Designing a nanobody against a nuclear transport factor 2 family protein

The target, from Alphaproteobacteria, has this sequence: MSNFEDLKAISAVAKLYFDGTHYSDGDKMERAFAEGCQIIGKTMREERDDWIASIRKRPSPDSKGAAYDYEIQAITIDNGVATAKLLTPINGMVFTDIMTLLKGEDGVWRVFAKVFYRQK

The starting nanobody, numbered sequentially along its chain, is: QVQLVESGGGLVQPGGSLRLSCAASRSLDDLLYMGWYRQAPGKERESVASHFIGGFLYYADSVKGRFTISRDNAKNTVYLQMNSLKPEDTAVYYCTTEDDETGEESWGQGTQVTVSS

The two are predicted to dock like this:
């Protein structure tokens, strides 16, 4: 219908990711990230399932008293393809995440790749 | 259900300004977005501006550069500063939000903005 409806949907995917990382909630991560999604940093590359398994195992940022300070800095949408730029302060570090999203045949937006960089 | 209380509408001349307020009955941190739609007579509702979780701001092309959305988390309130108003901005303005977990929408009662000589 409108670009605004897709903005709402993509913002909801980002919220799943923020909650998934903040509370170590692997189920929310599985809802946000498509099967086979690649997680790529300067020195690491993981497939979604391995990455989510590692998140489930560690104490959550919330349990350590971390603030919920995640940001959506930009969203770009072109029909059924989108990017989202996020700022994620996690475990004393700050990351820039660039996410690519597709709207599936079921009408659901999911992340198909996350490329990230640790800021100084 | 979130309750939304709007204020600030009125009659203003072209080129004038108005500031709308929308107070929510609970914390804005639980909402996917909080923002404004408008509906002019004979037209469908259109999104005007929204403040999303994570700080992302949306503006319709027709209002960019003239309208500014902001929020005060301590007061659970979102503001729409409307500058350089035009007759085509005449509409009922509705505050709206969506629960980030259930998807449940909430709407204010609407406030009339009339831009006329």
């Amino acid at each position: 219908m409108s670009n605004f409806e897709d903005l709402k949907a993509i913002s909801a995917v980002a919220k799943l990711y923020f909650d998934g990382t903040h509370y170590s909630d692997g189920d929310k991560m599985e809802r946000a990230f498509a099967e086979g999604c690649q997680i790529i940093g300067k020195t690491m590359r993981e497939e979604r399932d391995d990455w989510i398994a590692s998140i489930r195992k560690r104490p959550s940022p919330d349990s350590k008293g971390a603030a919920y300070d995640y940001e959506i800095q930009a969203i770009t949408i072109d029909n059924g393809v989108a990017t989202a730029k996020l700022l994620t302060p996690i475990n004393g570090m700050v990351f820039t995440d660039i996410m690519t999203l597709l709207k599936g045949e079921d009408g659901v937006w999911r992340v198909f790749a996350k490329v990230f960089y640790r800021q100084k | 259900q979130v309750q939304l209380v709007e204020s600030g509408g009125g009659l203003v001349q072209p080129g004038g300004s108005l500031r709308l307020s929308c107070a929510a009955s609970r914390s804005l941190d639980d909402l996917l977005y909080m923002g404004w739609y408008r509906q002019a007579p004979g037209k469908e509702r259109e999104s005007v501006a929204s403040h999303f979780i994570g700080g992302f701001l949306y503006y319709a092309d027709s209002v960019k550069g003239r309208f500014t959305i902001s929020r005060d988390n301590a007061k659970n309130t979102v503001y729409l500063q409307m500058n350089s108003l035009k007759p085509e901005d005449t509409a009922v303005y509705y505050c709206t939000t969506e629960d980030d977990e259930t998807g449940e929408e909430s709407w204010g009662q609407g406030t009339q903005v009339t831009v006329s000589s």

The site combines a helical surface, including target F4, L7, K8, S11, A12, K15 and F18, with a strand running from E71 to I75. All structures and binding outcomes here come from computation, not measurement. Every replacement is in the binder, and each trial is compared with the baseline, the best design so far.

Is F52→R predicted to improve on the baseline? No, it is a large step backward. Binder F52, in CDR2, rests against target F4, L7, K8 and S11. With arginine, the model finds no reliable binding arrangement, plausibly because a positive charge suits neither the hydrophobic patch nor neighboring K8.

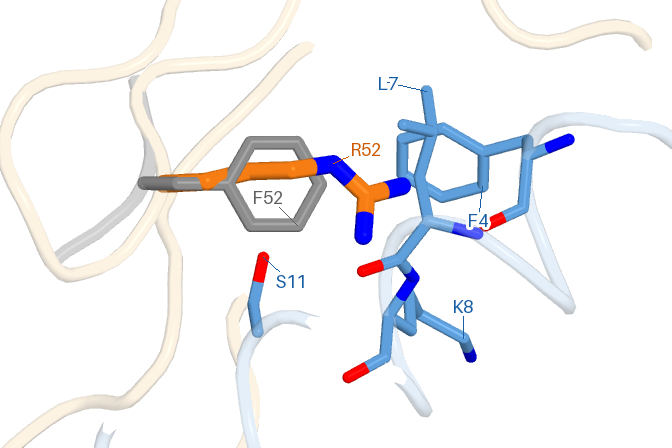
F52→R, overlaid on the earlier pose by target F4, L7, K8 and S11, with the old side chain gray, the new orange and target residues blue. In every panel, a dashed line is a polar contact in that particular model; the text counts only contacts that most of the models share.

What is the predicted verdict on F52→V? Detrimental. Valine only grazes target L7 and S11 and no longer reaches F4 or K8. Binder I53 picks up target I72, but binder F56 loses I75. Hydrophobicity without the ring's size seems insufficient.

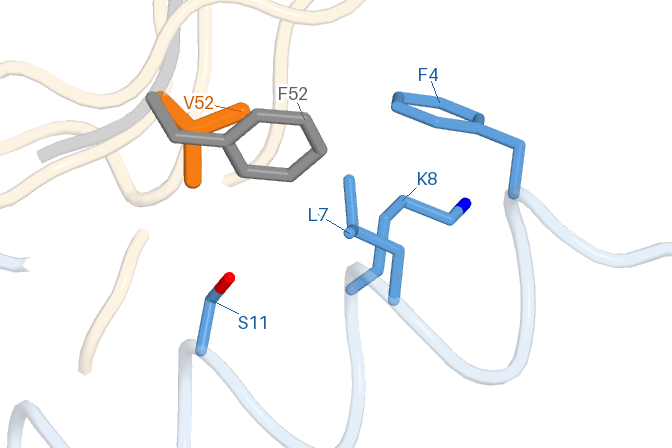
F52→V beside target F4, L7, K8 and S11.

Do Y33→F, G54→N and E105→W make the binder stick better in the model? No, much worse. In the baseline, binder Y33 touches target F4 and K8, G54 makes a backbone hydrogen bond with target I72, and E105 forms a salt bridge with K8. The variant cannot be placed with confidence, and no single replacement can be blamed.

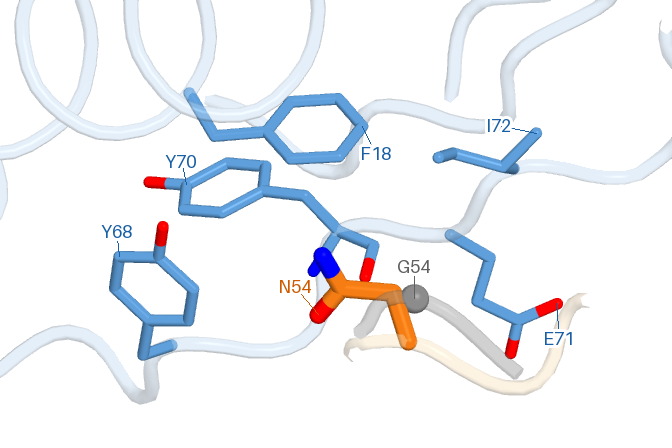
G54→N near target F18, Y70 and I72.

Is the variant with F52→P, G54→P and F56→T worth pursuing? No, predicted binding is far worse, with no dependable pose. It removes the F52 ring and the F56 ring, which covers target L7, I72, A74 and I75. Proline also lacks a backbone NH, so it may disrupt pairing with the target strand.

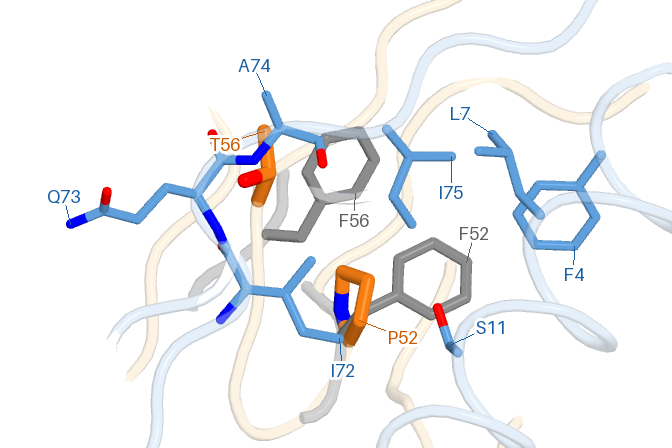
F56→T and F52→P, overlaid on the earlier pose near target F4, L7, I72 and I75.

Is predicted binding lower or higher after D100→R? Much lower. Binder D100, in CDR3, lies against target K15 and forms a salt bridge with it. The arginine variant has no convincing pose, probably because it brings a bulky positive group toward that lysine.

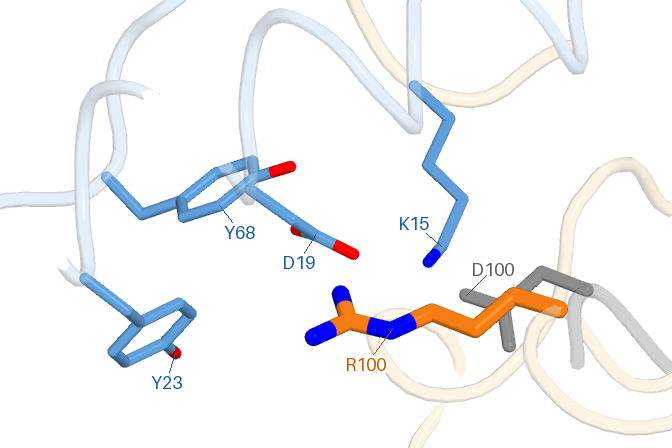
D100→R near target K15 and D19.

With Y33→F, F56→Y and E98→Q, is binding predicted to drop? No, it rises, and all three enter the baseline. Binder F33 still meets target F4 and K8, and Y56 covers the same patch as before. Q98 merely brushes K8, giving up a salt bridge. These contacts do not explain the gain, but that bridge appears dispensable.

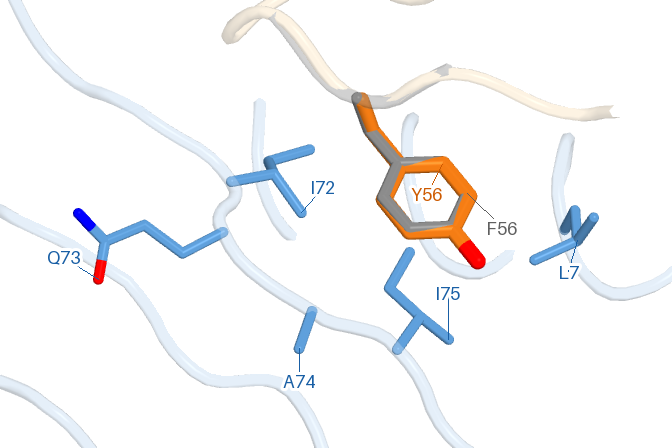
F56→Y beside target L7, I72, A74 and I75.

Is L32→P a predicted improvement? No, it is roughly equal, and the baseline stays. In CDR1, leucine touches target K8, S11 and A12, while proline meets A12 and K15. Binder D29 and I53 gain target Y68, but F33 loses F4, and salt bridges to target K8 and K28 disappear. Gains and losses may cancel.

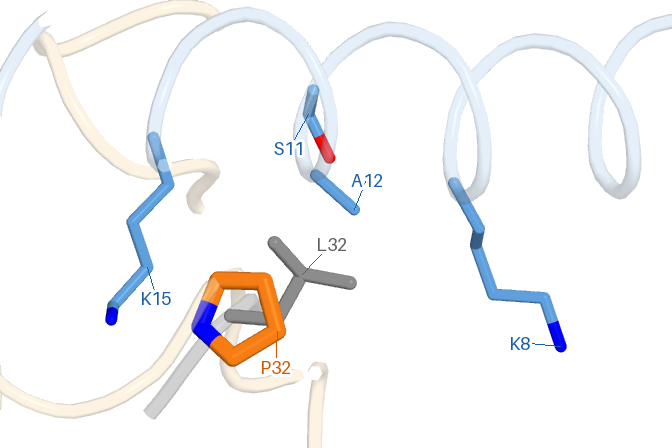
L32→P beside target K8, S11, A12 and K15.

How does the model judge F52→T, I53→W and Y56→F? Strongly detrimental, with no trustworthy pose. Threonine removes the ring over target F4 and L7, while tryptophan may crowd the space by K15 and F18. Position 56 merely reverts to its starting residue, so the other replacements are likelier causes.

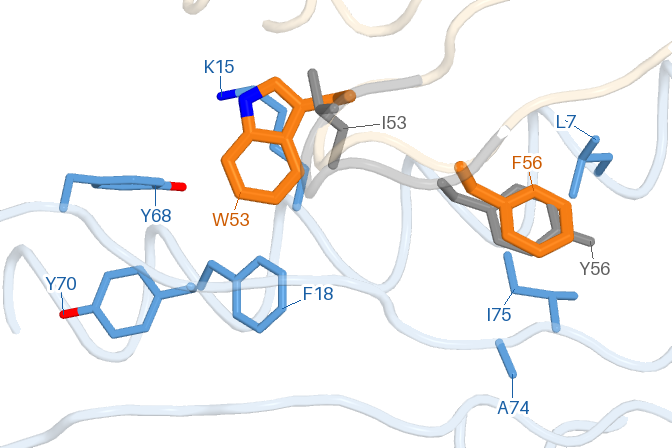
Y56→F and I53→W near target L7, K15, F18 and I75.

Is L31→F expected to tighten binding? Yes, and it joins the baseline. Neither side chain at this CDR1 position touches the target consistently. Binder E101 gains a salt bridge with target K15, while L32 loses K8. The benefit may be indirect, perhaps through loop shape.

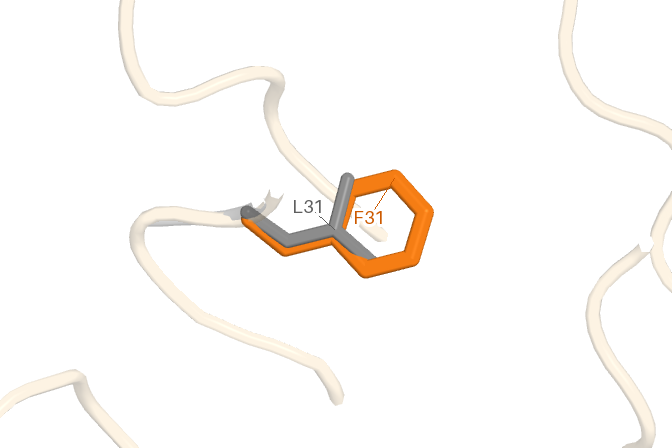
L31→F, with no target residue close enough to draw.

Do I53→V, G54→R and E101→H give a variant worth pursuing? No, it is predicted to bind far worse. R54 keeps the backbone bond to target I72, reaches F18 and hydrogen-bonds to the backbone of Y68 and Y70. However, V53 loses F18 and I72, H101 gives up salt bridges to K15 and K28, and binder D100 no longer packs against K15. New contacts do not guarantee a better design.

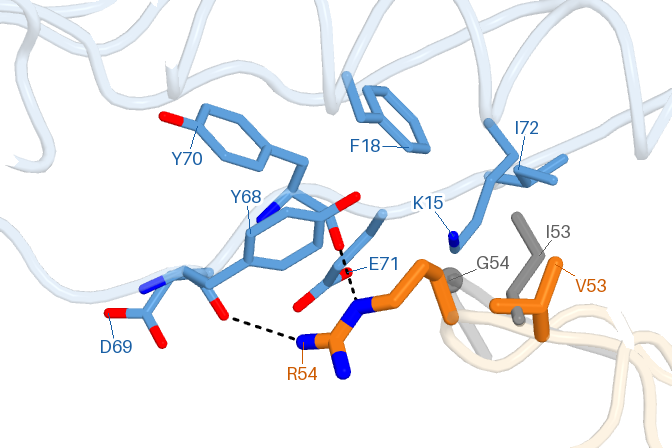
G54→R and I53→V near target K15, F18, Y68, Y70 and I72.

Where does predicted binding go after S50→V, Y58→F and E101→I? Far lower. Binder V50 still touches target F4, and F58 retains F4 and L7. I101 loses the bridges to K15 and K28, while binder F33 slips off F4 and I53 off F18 and I72. The lost charge is a suspect, though it is not tested alone.

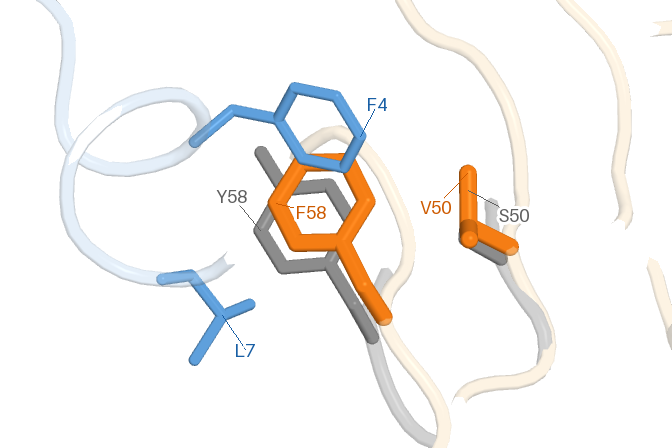
Y58→F and S50→V beside target F4 and L7.

Would L32→Y, F52→R and E105→F lower predicted binding? Yes, sharply, leaving no reliable pose. Tyrosine adds bulk by target S11 and A12, and F105 cannot form a salt bridge with K8. Yet F52→R is very damaging on its own in the starting design and could account for the result.

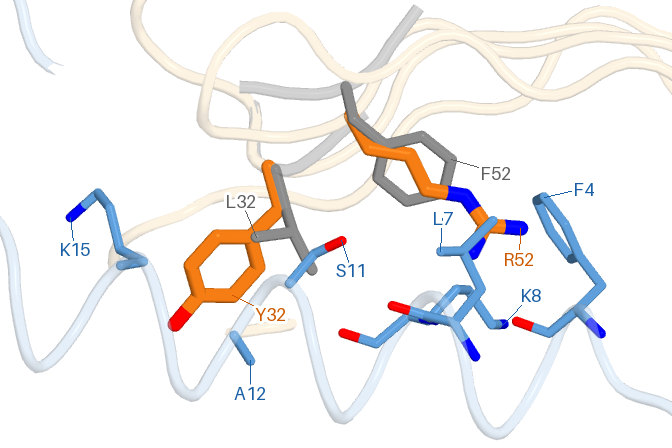
L32→Y and F52→R, overlaid on the earlier pose near target F4, L7, K8 and S11.

Are I53→L, Q98→E and D100→T predicted to beat the baseline? No, they are a step backward. L53 keeps target K15 and F18 but loses I72. T100 touches K15 without a salt bridge. E98 restores the bridge to K8, and binder L32 regains that lysine, but these gains apparently do not compensate.

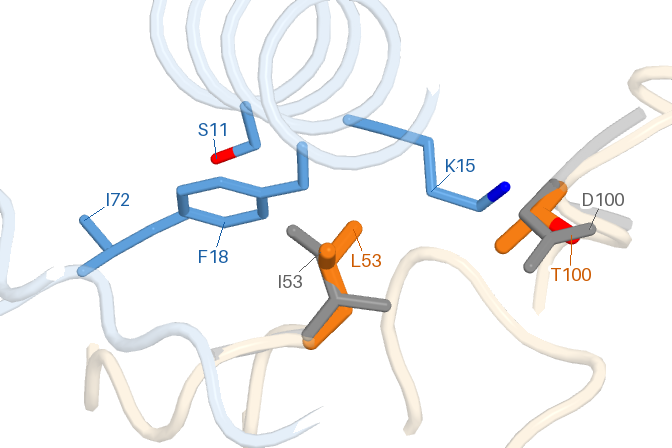
I53→L and D100→T near target K15, F18 and I72.

What is the computed verdict on L28→M, G55→N and D100→A? Beneficial, and all three are carried forward. Binder position 28 stays clear of steady target contact, and position 55 still only skims target I72. A100 rests against K15, and binder L32 regains K8. Both positions 100 and 101 lose their salt bridges to K15, so these seem unnecessary here. The source of the gain is unclear.

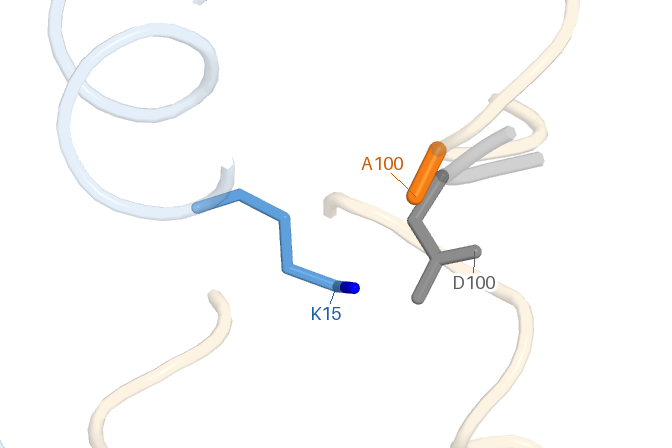
D100→A beside target K15.

Do L32→V, F52→A and Y58→F strengthen modelled binding? No, they weaken it greatly. V32 loses target K8, F58 keeps F4 and L7, and A52 retains only a faint touch on S11. New contacts appear elsewhere with target A14, K15 and Q73. The missing ring at 52 is the likeliest cause, given the earlier valine result.

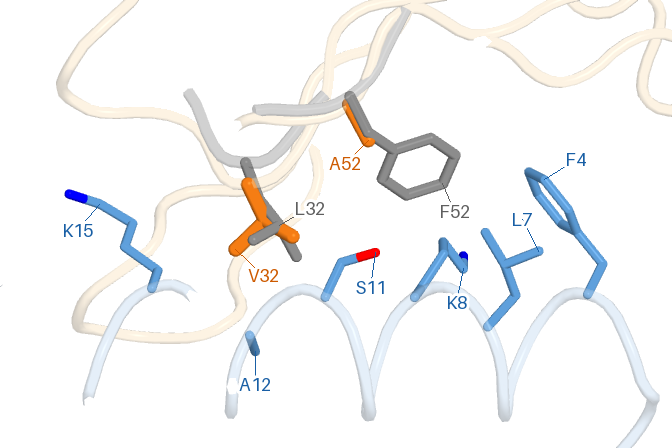
L32→V and F52→A near target F4, L7, K8, S11 and A12.

Is L32→H worth pursuing? Not for predicted binding, which is essentially unchanged, so leucine stays. Histidine keeps target K8, S11 and A12, reaches K15, and hydrogen-bonds to S11 and the K8 backbone. Binder I53 trades target I72 for Y68. The new hydrogen bonds may only repay the cost of burying a polar group.

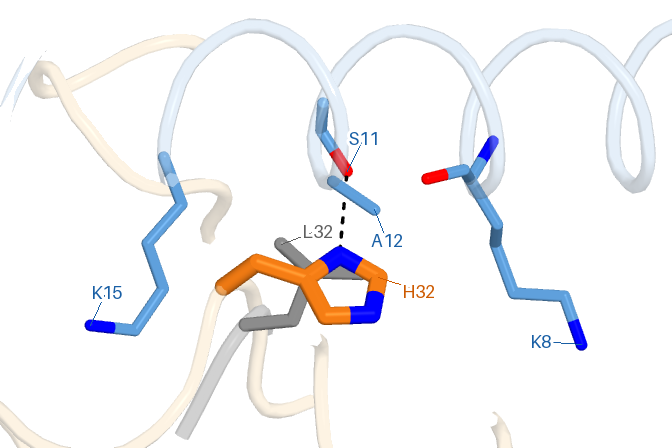
L32→H beside target K8, S11, A12 and K15.

The best design carries L28→M, L31→F, Y33→F, G55→N, F56→Y, E98→Q and D100→A. It has a confidently modelled interface and is predicted to bind far better than the start. Its sequence is: QVQLVESGGGLVQPGGSLRLSCAASRSMDDFLFMGWYRQAPGKERESVASHFIGNYLYYADSVKGRFTISRDNAKNTVYLQMNSLKPEDTAVYYCTTQDAETGEESWGQGTQVTVSS

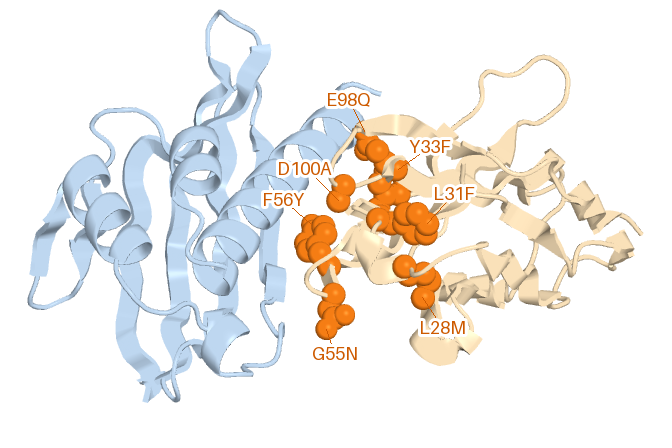
The final complex, with the target pale blue, the binder pale orange and changed side chains as orange spheres.

The predictions favor aromatic cover for this target's hydrophobic surface. Binder F52 over target F4 and L7 has the clearest support, since every variant replacing it fares worse. Y56 spans target L7 and the strand, while Y58 and framework residues Y37, S47 and S50 surround F4. The best design also keeps I53 against target K15, F18 and I72, G54 paired with the I72 backbone, and E101 and E105 facing K28 and K8. Those four positions are only changed in combinations, so their individual importance is less certain.

Elsewhere the predictions favor phenylalanine at binder position 31, tolerate leucine, proline or histidine at 32, and accept neutral residues at 98 and 100. They argue against shrinking F52, placing arginine at 52 or 100 near the target's lysines, and assuming that more salt bridges or hydrogen bonds make a better binder.